# A nanobody against a Bacteroidales lipocalin-like protein

A leucine on a target loop is the landmark of this site, with all three CDRs of the starting nanobody converging on it. The target is a lipocalin-like domain-containing protein from Bacteroidales.

Target sequence: MVCMTWGCDKKWPINGNLDGYWQLMTVETKANGTKTDCHRMYMGIQLHMVELTDLGGNGYKSFFGEFSYDEDQDIVIIKNLKGKNATSDDGQLAAIPDLNPYGINAQETVFKVVKADGKALILESDYARLTLRSF

Starting nanobody: QVQLVESGGGLVQAGGSLRLSCAASGRTVSNYPMGWFRQAPGKEREFVAVVFSWGGATDYAHSVKGRFTISRDNAKNTVYLQMNSLKPEDTAVYYCAVALAGADGRTEFYWGQGTQVTVSS

The two are predicted to dock like this:
């Protein structure tokens, strides 16, 4: 039990290869096949939290929400996304249209992990396929 | 109201180094992404580097990766840009920025006045 004792936290990183900060490179919506190249948009994954951030001057909002990863099924759930930086908005669920630029169209979204090798991350829901790269 | 004041610019020979500082006042910025942009004469303002509030993650423009290092000192409400192996093409006005939410929750950049960096050949 030496390796498993108090000093060995086997939960870290709990998200495996998904953990860290990612640049969102493309969003491809499935309904019409539209593929959008993203400009300095980011997804941060740490513990049970996800952060969506627009630093590209695109006029989008930034969000903070819940992230869970089921490693056995390679499934991600993102939910309860809330406004991050506005005083009154940081306690309210995001309006769905404000999430669409990030490839999200529901308050709870299930993604399959198509690829997660530490350099590339590809997430796919019924709505969209997201291509992310480490930086 | 946040105010950003850059310092540390100047004239340096190619291959040299400079360290830029950006002190924020008026509010604590430790919870927000901060970064550096630059604008050369006749060119658009371009992204240089960003440091995120969470986890200390950093990102860089391809042209400066490996030569420039962004960091922050939250106790001093300050962000830094260490610029090494400077080239004449790095000559520009360097602007500090913080990414805050506007009244409608959209990202708004707040900018400093800039500091001139001139790299002679």
């Amino acid at each position: 039990m030496v390796c498993m004792t108090w000093g060995c936290d086997k939960k870290w990183p709990i998200n495996g290869n998904l953990d860290g900060y990612w640049q969102l490179m493309t969003v491809e919506t499935k309904a019409n096949g539209t593929k959008t190249d993203c400009h300095r948009m980011y997804m941060g994954i740490q513990l049970h939290m996800v952060e969506l951030t627009d630093l590209g001057g695109n006029g989008y909002k930034s969000f903070f929400g819940e992230f869970s990863y089921d490693e056995d099924q390679d499934i991600v759930i993102i939910k309860n996304l809330k406004g991050k930086n506005a005083t009154s908005d940081d306690g309210q669920l995001a309006a769905i249209p404000d999430l669409n630029p990030y490839g999200i169209n529901a308050q709870e979204t299930v993604f399959k992990v198509v690829k997660a090798d530490g350099k590339a991350l590809i997430l796919e829901s019924d709505y969209a396929r997201l291509t992310l790269r480490s930086f | 109201q946040v105010q950003l004041v850059e310092s540390g610019g100047g004239l340096v020979q190619a291959g040299g180094s400079l360290r830029l500082s950006c002190a924020a006042s008026g509010r604590t910025v430790s919870n927000y992404p901060m970064g550096w942009f630059r604008q050369a004469p006749g060119k658009e303002r371009e992204f240089v580097a960003v440091v995120f509030s969470w986890g200390g993650a950093t990102d860089y423009a391809h042209s400066v990766k490996g030569r420039f290092t962004i960091s922050r000192d939250n106790a001093k409400n300050t962000v830094y840009l260490q610029m090494n192996s400077l080239k004449p093409e790095d000559t520009a006005v360097y602007y500090c920025a913080v990414a805050l939410a506007g009244a409608d929750g959209r990202t708004e950049f707040y900018w400093g006045q800039g500091t001139q960096v001139t790299v002679s050949s």

Numbering runs sequentially along each chain, without an antibody scheme. All structures here are computed, and every effect on binding is a prediction drawn from them.

The landmark, target Leu55, is touched by binder Pro33, Phe52 and Phe109. The binder's CDR2 lies against target strands carrying Tyr21, Tyr42 and Gln46, and against the terminal Phe135. Its CDR3 follows target Gly59 to Ser62 and reaches Asn85. Each step modifies the current lead, the best design so far, and is compared with it.

## Step 1: A57G

The A57G mutant should bind the target less avidly than the current lead, here the starting design. Binder Ala57, in CDR2, rests its methyl group on target Tyr21. With glycine, the model cannot place the binder reliably. Losing that methyl and loosening the backbone may both contribute.

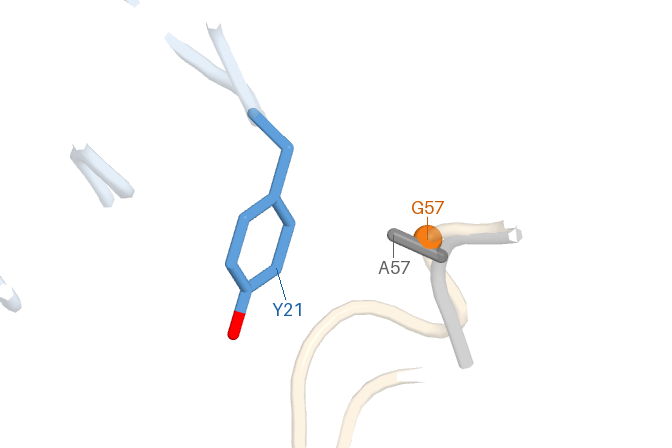
A57G beside target Tyr21, with the old side chain gray, the new one orange and target residues blue. Each close-up shows one of several predicted models, with close polar atoms joined by dashes; the text follows the consensus of the predictions, so the two can differ.

## Step 2: A99Q

The A99Q variant is predicted to engage the target less strongly than the current lead. Binder Ala99, in CDR3, only grazes target Leu55, and the variant has no dependable bound arrangement. A longer, polar glutamine may fit poorly beside that hydrophobic side chain.

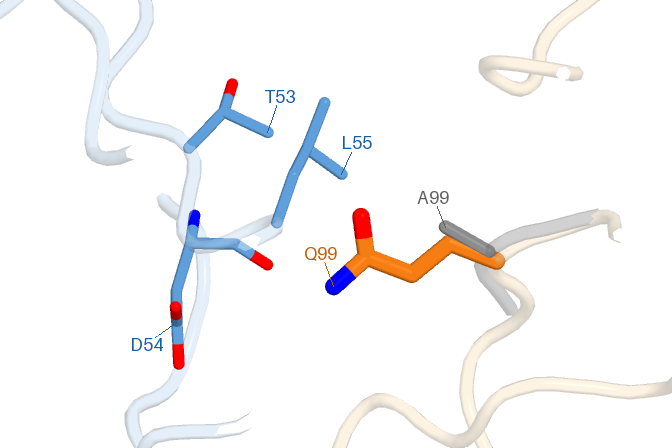
A99Q laid onto the earlier design's pose, with target Thr53, Asp54 and Leu55.

## Step 3: D104H

D104H weakens predicted binding. Binder Asp104, in CDR3, has a backbone hydrogen bond with target Lys61. With histidine, the placement becomes uncertain. A negative charge may suit the neighborhood of that lysine, or aspartate may help shape the loop.

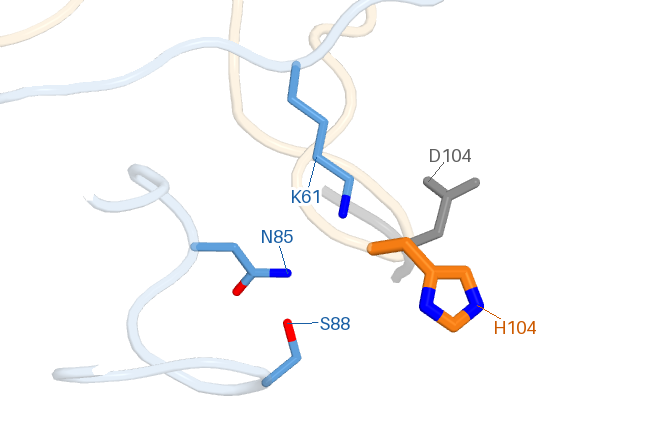
D104H with target Lys61, Asn85 and Ser88.

## Step 4: G105M

Let's talk about G105M. It is expected to hurt binding. Binder Gly105, in CDR3, brushes target Lys61 and Ser62, and the methionine variant yields no convincing complex. Glycine takes little room and permits unusual backbone angles, either of which could matter here.

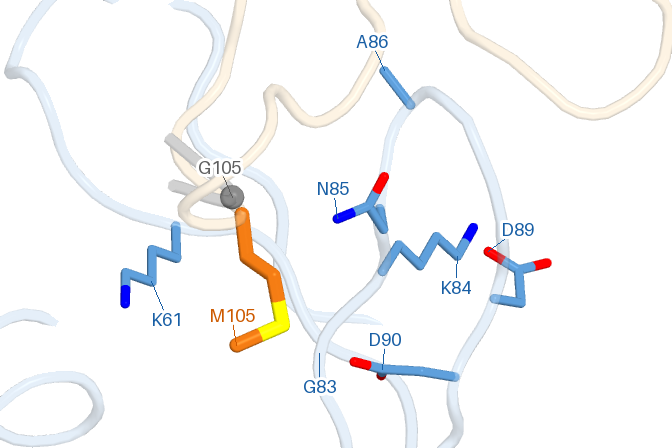
G105M with target Lys61, Gly83, Lys84 and Asn85.

## Step 5: R106F

In the R106F variant, predicted recognition of the target is poorer than in the current lead. Binder Arg106, in CDR3, lies against target Gly59 and Lys61 and hydrogen-bonds to the Gly59 backbone. The variant cannot be positioned with confidence. Phenylalanine has no side-chain donor, and its rigid ring may follow this surface less well.

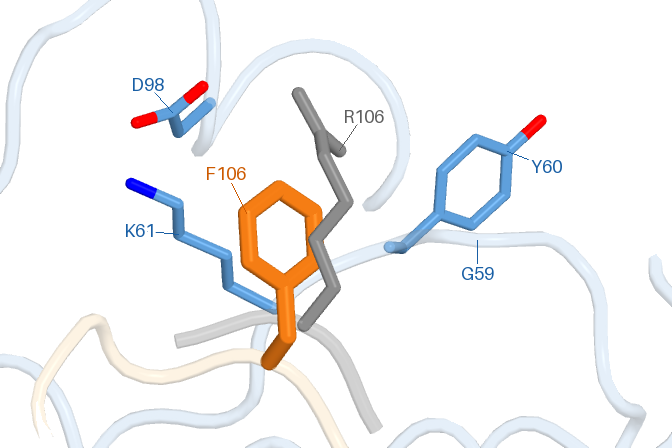
R106F with target Gly59, Tyr60 and Lys61.

## Step 6: D59T

The D59T mutant should bind less avidly than the current lead. Binder Asp59, in CDR2, hydrogen-bonds to target Tyr42 and touches Phe135. No trustworthy pose emerges with threonine, whose neutral hydroxyl probably substitutes poorly for a carboxylate as the tyrosine's partner.

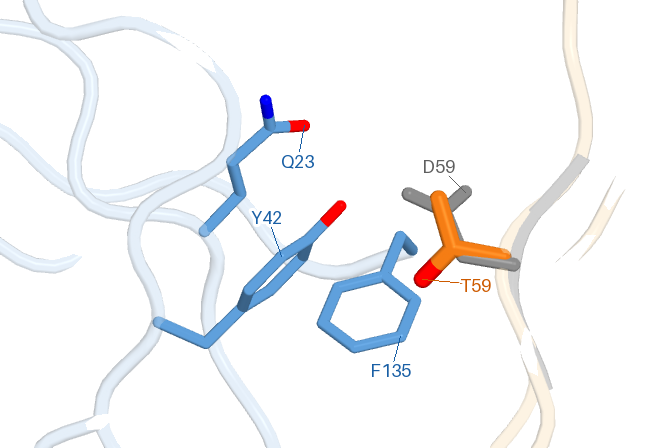
D59T laid onto the earlier design's pose, with target Gln23, Tyr42 and Phe135.

## Step 7: F109W

The F109W variant is predicted to engage the target far more strongly than the current lead. Binder Phe109, in CDR3, sits against target Leu55. Tryptophan keeps that contact and adds a hydrogen bond to the leucine's backbone, although binder Thr107 loses its bond to the target Asp54 backbone.

The likely advantage is that an indole offers both a broad nonpolar face and an NH donor, serving the leucine's side chain and main chain together. This variant becomes the current lead.

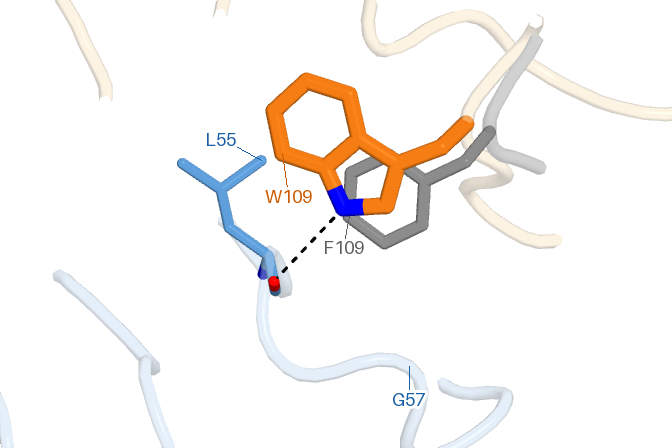
F109W with target Leu55 and Gly57.

## Step 8: F52V/G105S

F52V/G105S weakens predicted binding. Binder Phe52, in CDR2, spans target Tyr21, Tyr42, Leu55 and Phe135, whereas valine reaches only Tyr21 and Phe135. Binder Ser105 fits against target Lys61 and Gly83 and pairs backbones with Ser62.

Elsewhere, binder Asp59 gains a salt bridge to target Arg133, and binder Thr107 trades its bond with target Ser62 for one with the Asp54 backbone. Binder Trp109 loses its hydrogen bond, and binder Arg106 comes close to the like-charged target Lys61. Reduced hydrophobic packing is a plausible cost, but the two changes cannot be separated.

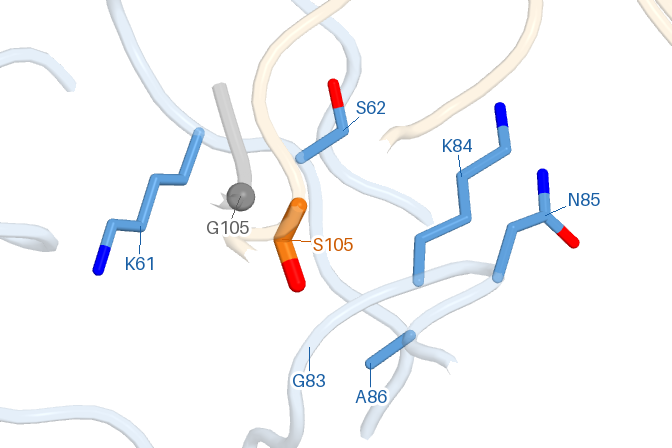
The G105S change with target Lys61, Ser62, Gly83 and Asn85.

## Step 9: V50W/T58N

Let's talk about V50W/T58N. It is expected to hurt binding severely. In CDR2, binder Val50 lightly touches target Leu55, and binder Thr58 skims target Phe135. The model finds no reliable way to seat the variant. Tryptophan could crowd the leucine, though asparagine may share the blame.

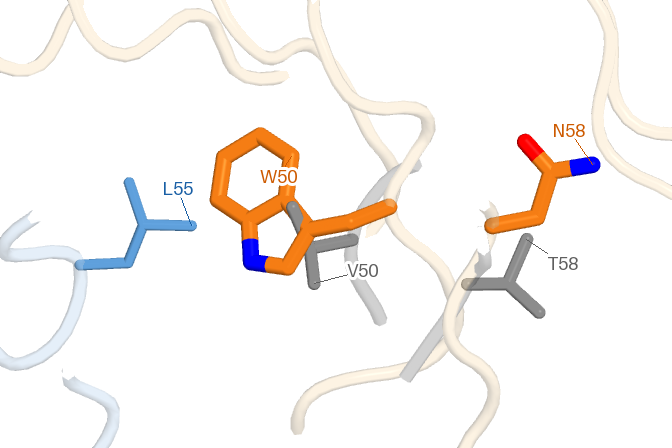
V50W/T58N with target Leu55.

## Step 10: V50I/T107I

In the V50I/T107I variant, predicted recognition is far poorer than in the current lead, and the bound position is uncertain. Isoleucine slightly enlarges binder Val50 beside target Leu55. In CDR3, binder Thr107 pairs backbones with target Tyr60 and hydrogen-bonds to Ser62, and isoleucine removes its hydroxyl. Crowding, the missing polar group, or both could be responsible.

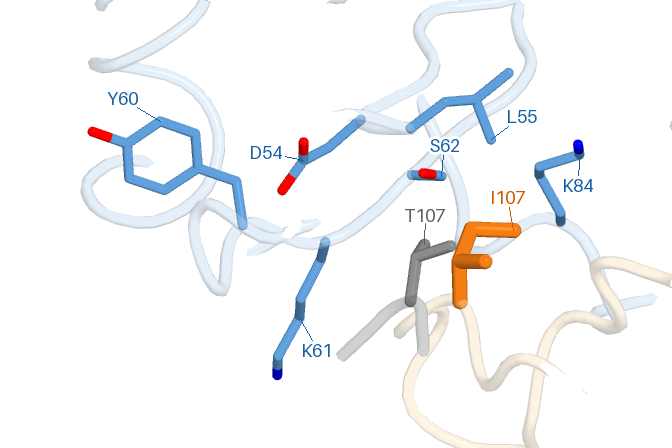
The T107I change with target Asp54, Tyr60, Lys61 and Ser62.

## Step 11: A101V/G102T

The A101V/G102T mutant should bind more avidly than the current lead. In CDR3, binder Ala101 touches target Asn85, and valine extends this contact to Lys84. Binder Gly102 has no consistent partner, while threonine just reaches target Asn85. Binder Gly105 also gains a backbone-to-backbone hydrogen bond with target Ser62.

The branched side chains may fill space and steady the loop, but neither can be credited alone. Both are carried forward in the new lead.

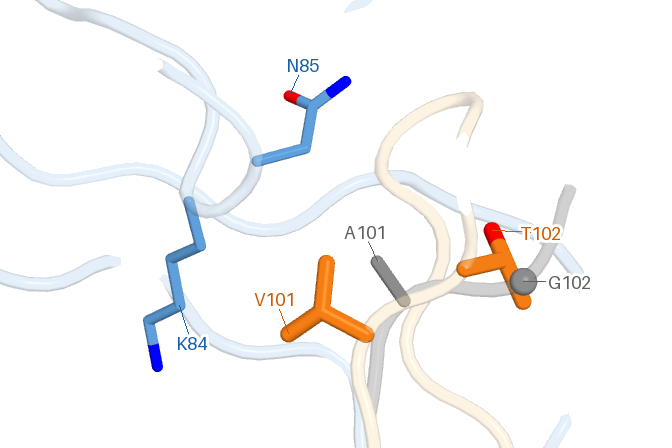
A101V/G102T with target Lys84 and Asn85.

## Step 12: A57R

The A57R variant is predicted to engage the target about as strongly as the current lead. Binder Ala57 now touches target Tyr21 and Phe135. Arginine retains those contacts and hydrogen-bonds to the Phe135 backbone, without evident benefit. Taken with A57G, this suggests that a methyl group supplies most of what is needed here. Alanine stays.

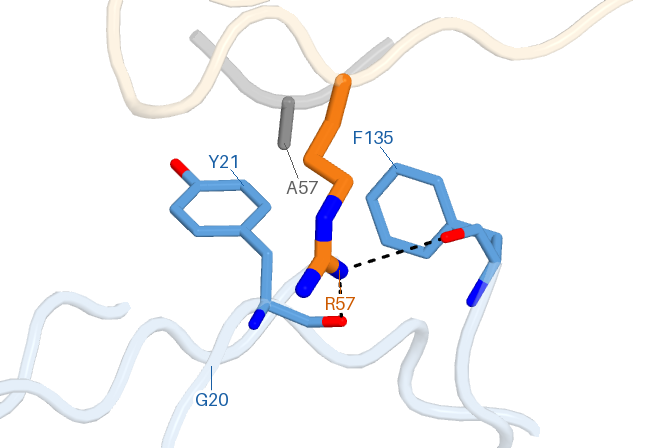
A57R with target Gly20, Tyr21 and Phe135.

## Step 13: P33R

P33R greatly weakens predicted binding. Binder Pro33, in CDR1, sets its compact ring against target Leu55. The arginine variant has no well-defined placement. A long, charged side chain probably suits this hydrophobic spot badly, and proline's backbone restraint is lost too.

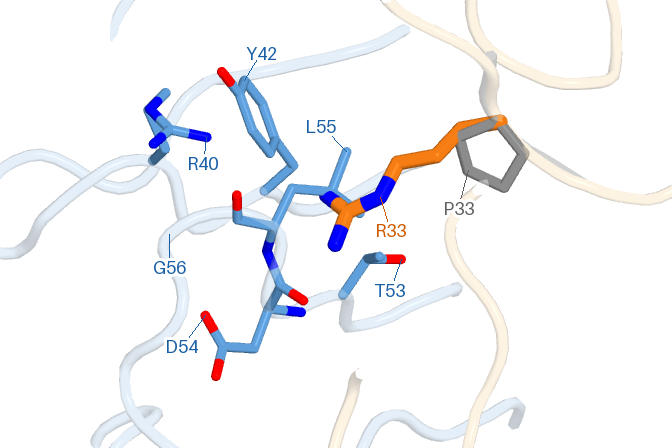
P33R laid onto the earlier design's pose, with target Arg40, Tyr42 and Leu55.

## Step 14: F52I/G105Q

Let's talk about F52I/G105Q. It is expected to hurt binding badly. Binder Phe52 contacts target Tyr42, Leu55 and Phe135 in the current lead, while isoleucine touches Tyr21 and Phe135. Binder Gln105 keeps the backbone bond to target Ser62 and adds contact with Lys61 and Gly83. Binder Asp104 loses its bond to target Lys61, and binder Arg106 exchanges packing on target Gly59 for a hydrogen bond to its backbone.

As in step 8, a branched replacement for Phe52 misses target Tyr42 and Leu55. Both variants also replace binder Gly105, however, so the ring's importance remains an inference.

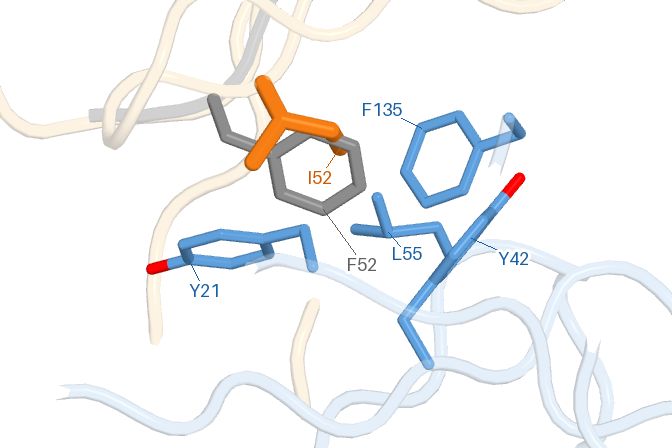
The F52I change with target Tyr21, Tyr42, Leu55 and Phe135.

## Step 15: D104Y/G105Y

In the D104Y/G105Y variant, predicted recognition is far poorer than in the current lead. Binder Asp104 and Gly105 make backbone hydrogen bonds with target Lys61 and Ser62, respectively. With tyrosines there, no credible complex emerges. Adjacent bulky rings may disturb the close approach of this loop, consistent with the earlier single changes at these positions.

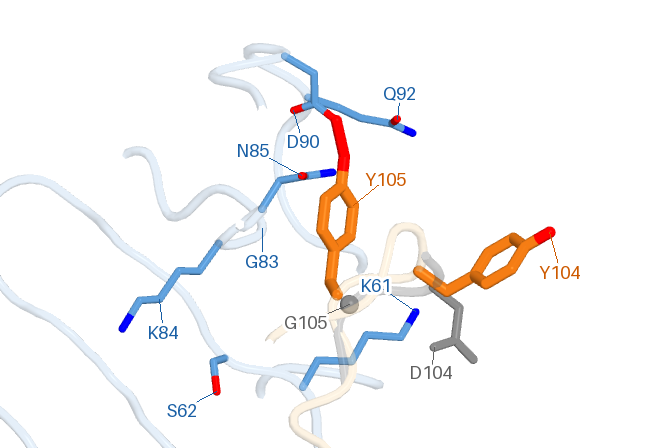
D104Y/G105Y with target Lys61, Ser62, Lys84 and Asn85.

## Step 16: G55F

The G55F mutant should bind about as well as the current lead. Binder Gly55, in CDR2, makes only glancing contact with target Tyr21 and Gln46. Phenylalanine settles against target Gly20 and Gln46, so there seems to be room for a ring, but little reward for it. Glycine stays.

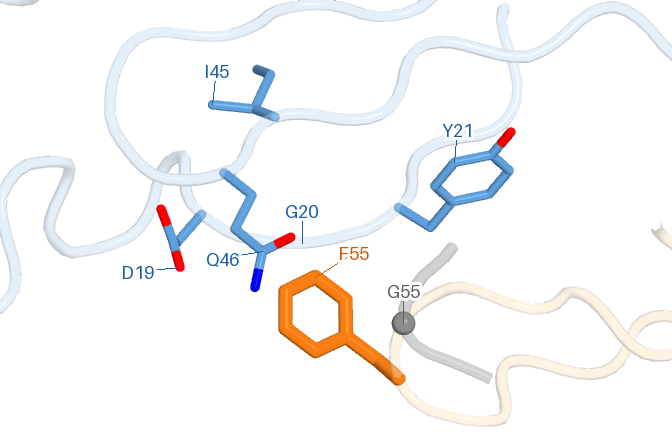
G55F with target Gly20, Tyr21 and Gln46.

## Step 17: T58A

The T58A variant is predicted to engage the target more strongly than the current lead. At this CDR2 position, threonine and alanine alike scarcely touch target Phe135. The only new feature puts binder framework Lys65 near target Arg133, a like-charge pairing that should be unfavorable. The contacts do not explain the gain. T58A is kept.

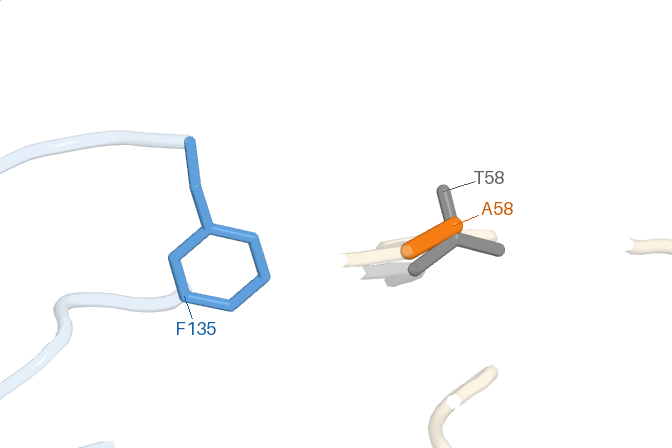
T58A with target Phe135.

## The final design

The best design overall carries T58A/A101V/G102T/F109W. It is predicted to bind far better than the start, with a confidently modelled interface.

Final nanobody: QVQLVESGGGLVQAGGSLRLSCAASGRTVSNYPMGWFRQAPGKEREFVAVVFSWGGAADYAHSVKGRFTISRDNAKNTVYLQMNSLKPEDTAVYYCAVALVTADGRTEWYWGQGTQVTVSS

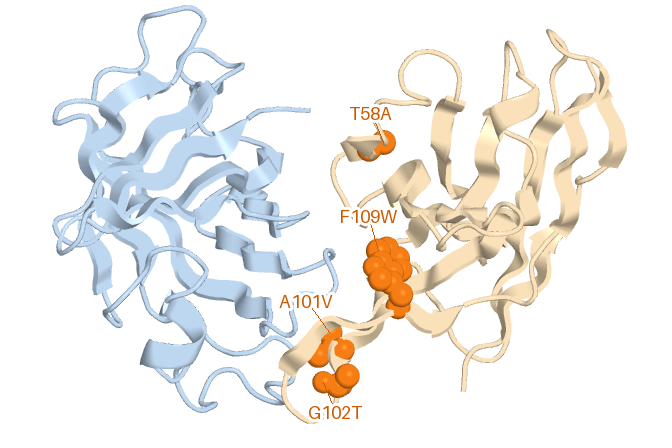
The final complex, with the target pale blue, the binder pale orange and side chains that differ from the start as orange spheres.

## What this target wants from a binder

The predictions favor a close hydrophobic fit around target Leu55. Binder Trp109 offers the clearest gain, combining packing with a hydrogen bond to the leucine's backbone. Binder Pro33 and a small Ala99 are preferred to the long polar or charged replacements tried. Val50 and Phe52 also look worth keeping, though they were only changed alongside other positions.

On the target's aromatic patch, the models favor a carboxylate at binder position 59, which in the final design meets both target Tyr42 and Arg133. Alanine suffices at binder position 57 and is preferred to threonine at 58. Binder Trp54, against target Tyr21, Gly44 and Gln46, and framework Phe47, against target Arg40, also support the interface but remain untested.

Along target Gly59 to Ser62, the predictions favor binder Asp104, Gly105, Arg106 and Thr107, preserving the close backbone approach and polar contacts. The binder's Val101/Thr102 pair suits the target's Lys84–Asn85 loop. They argue against glycine at binder position 57 and against rings or long side chains at 104 and 105. Extra bulk at binder positions 55 and 57 is tolerated, but brings no clear predicted gain.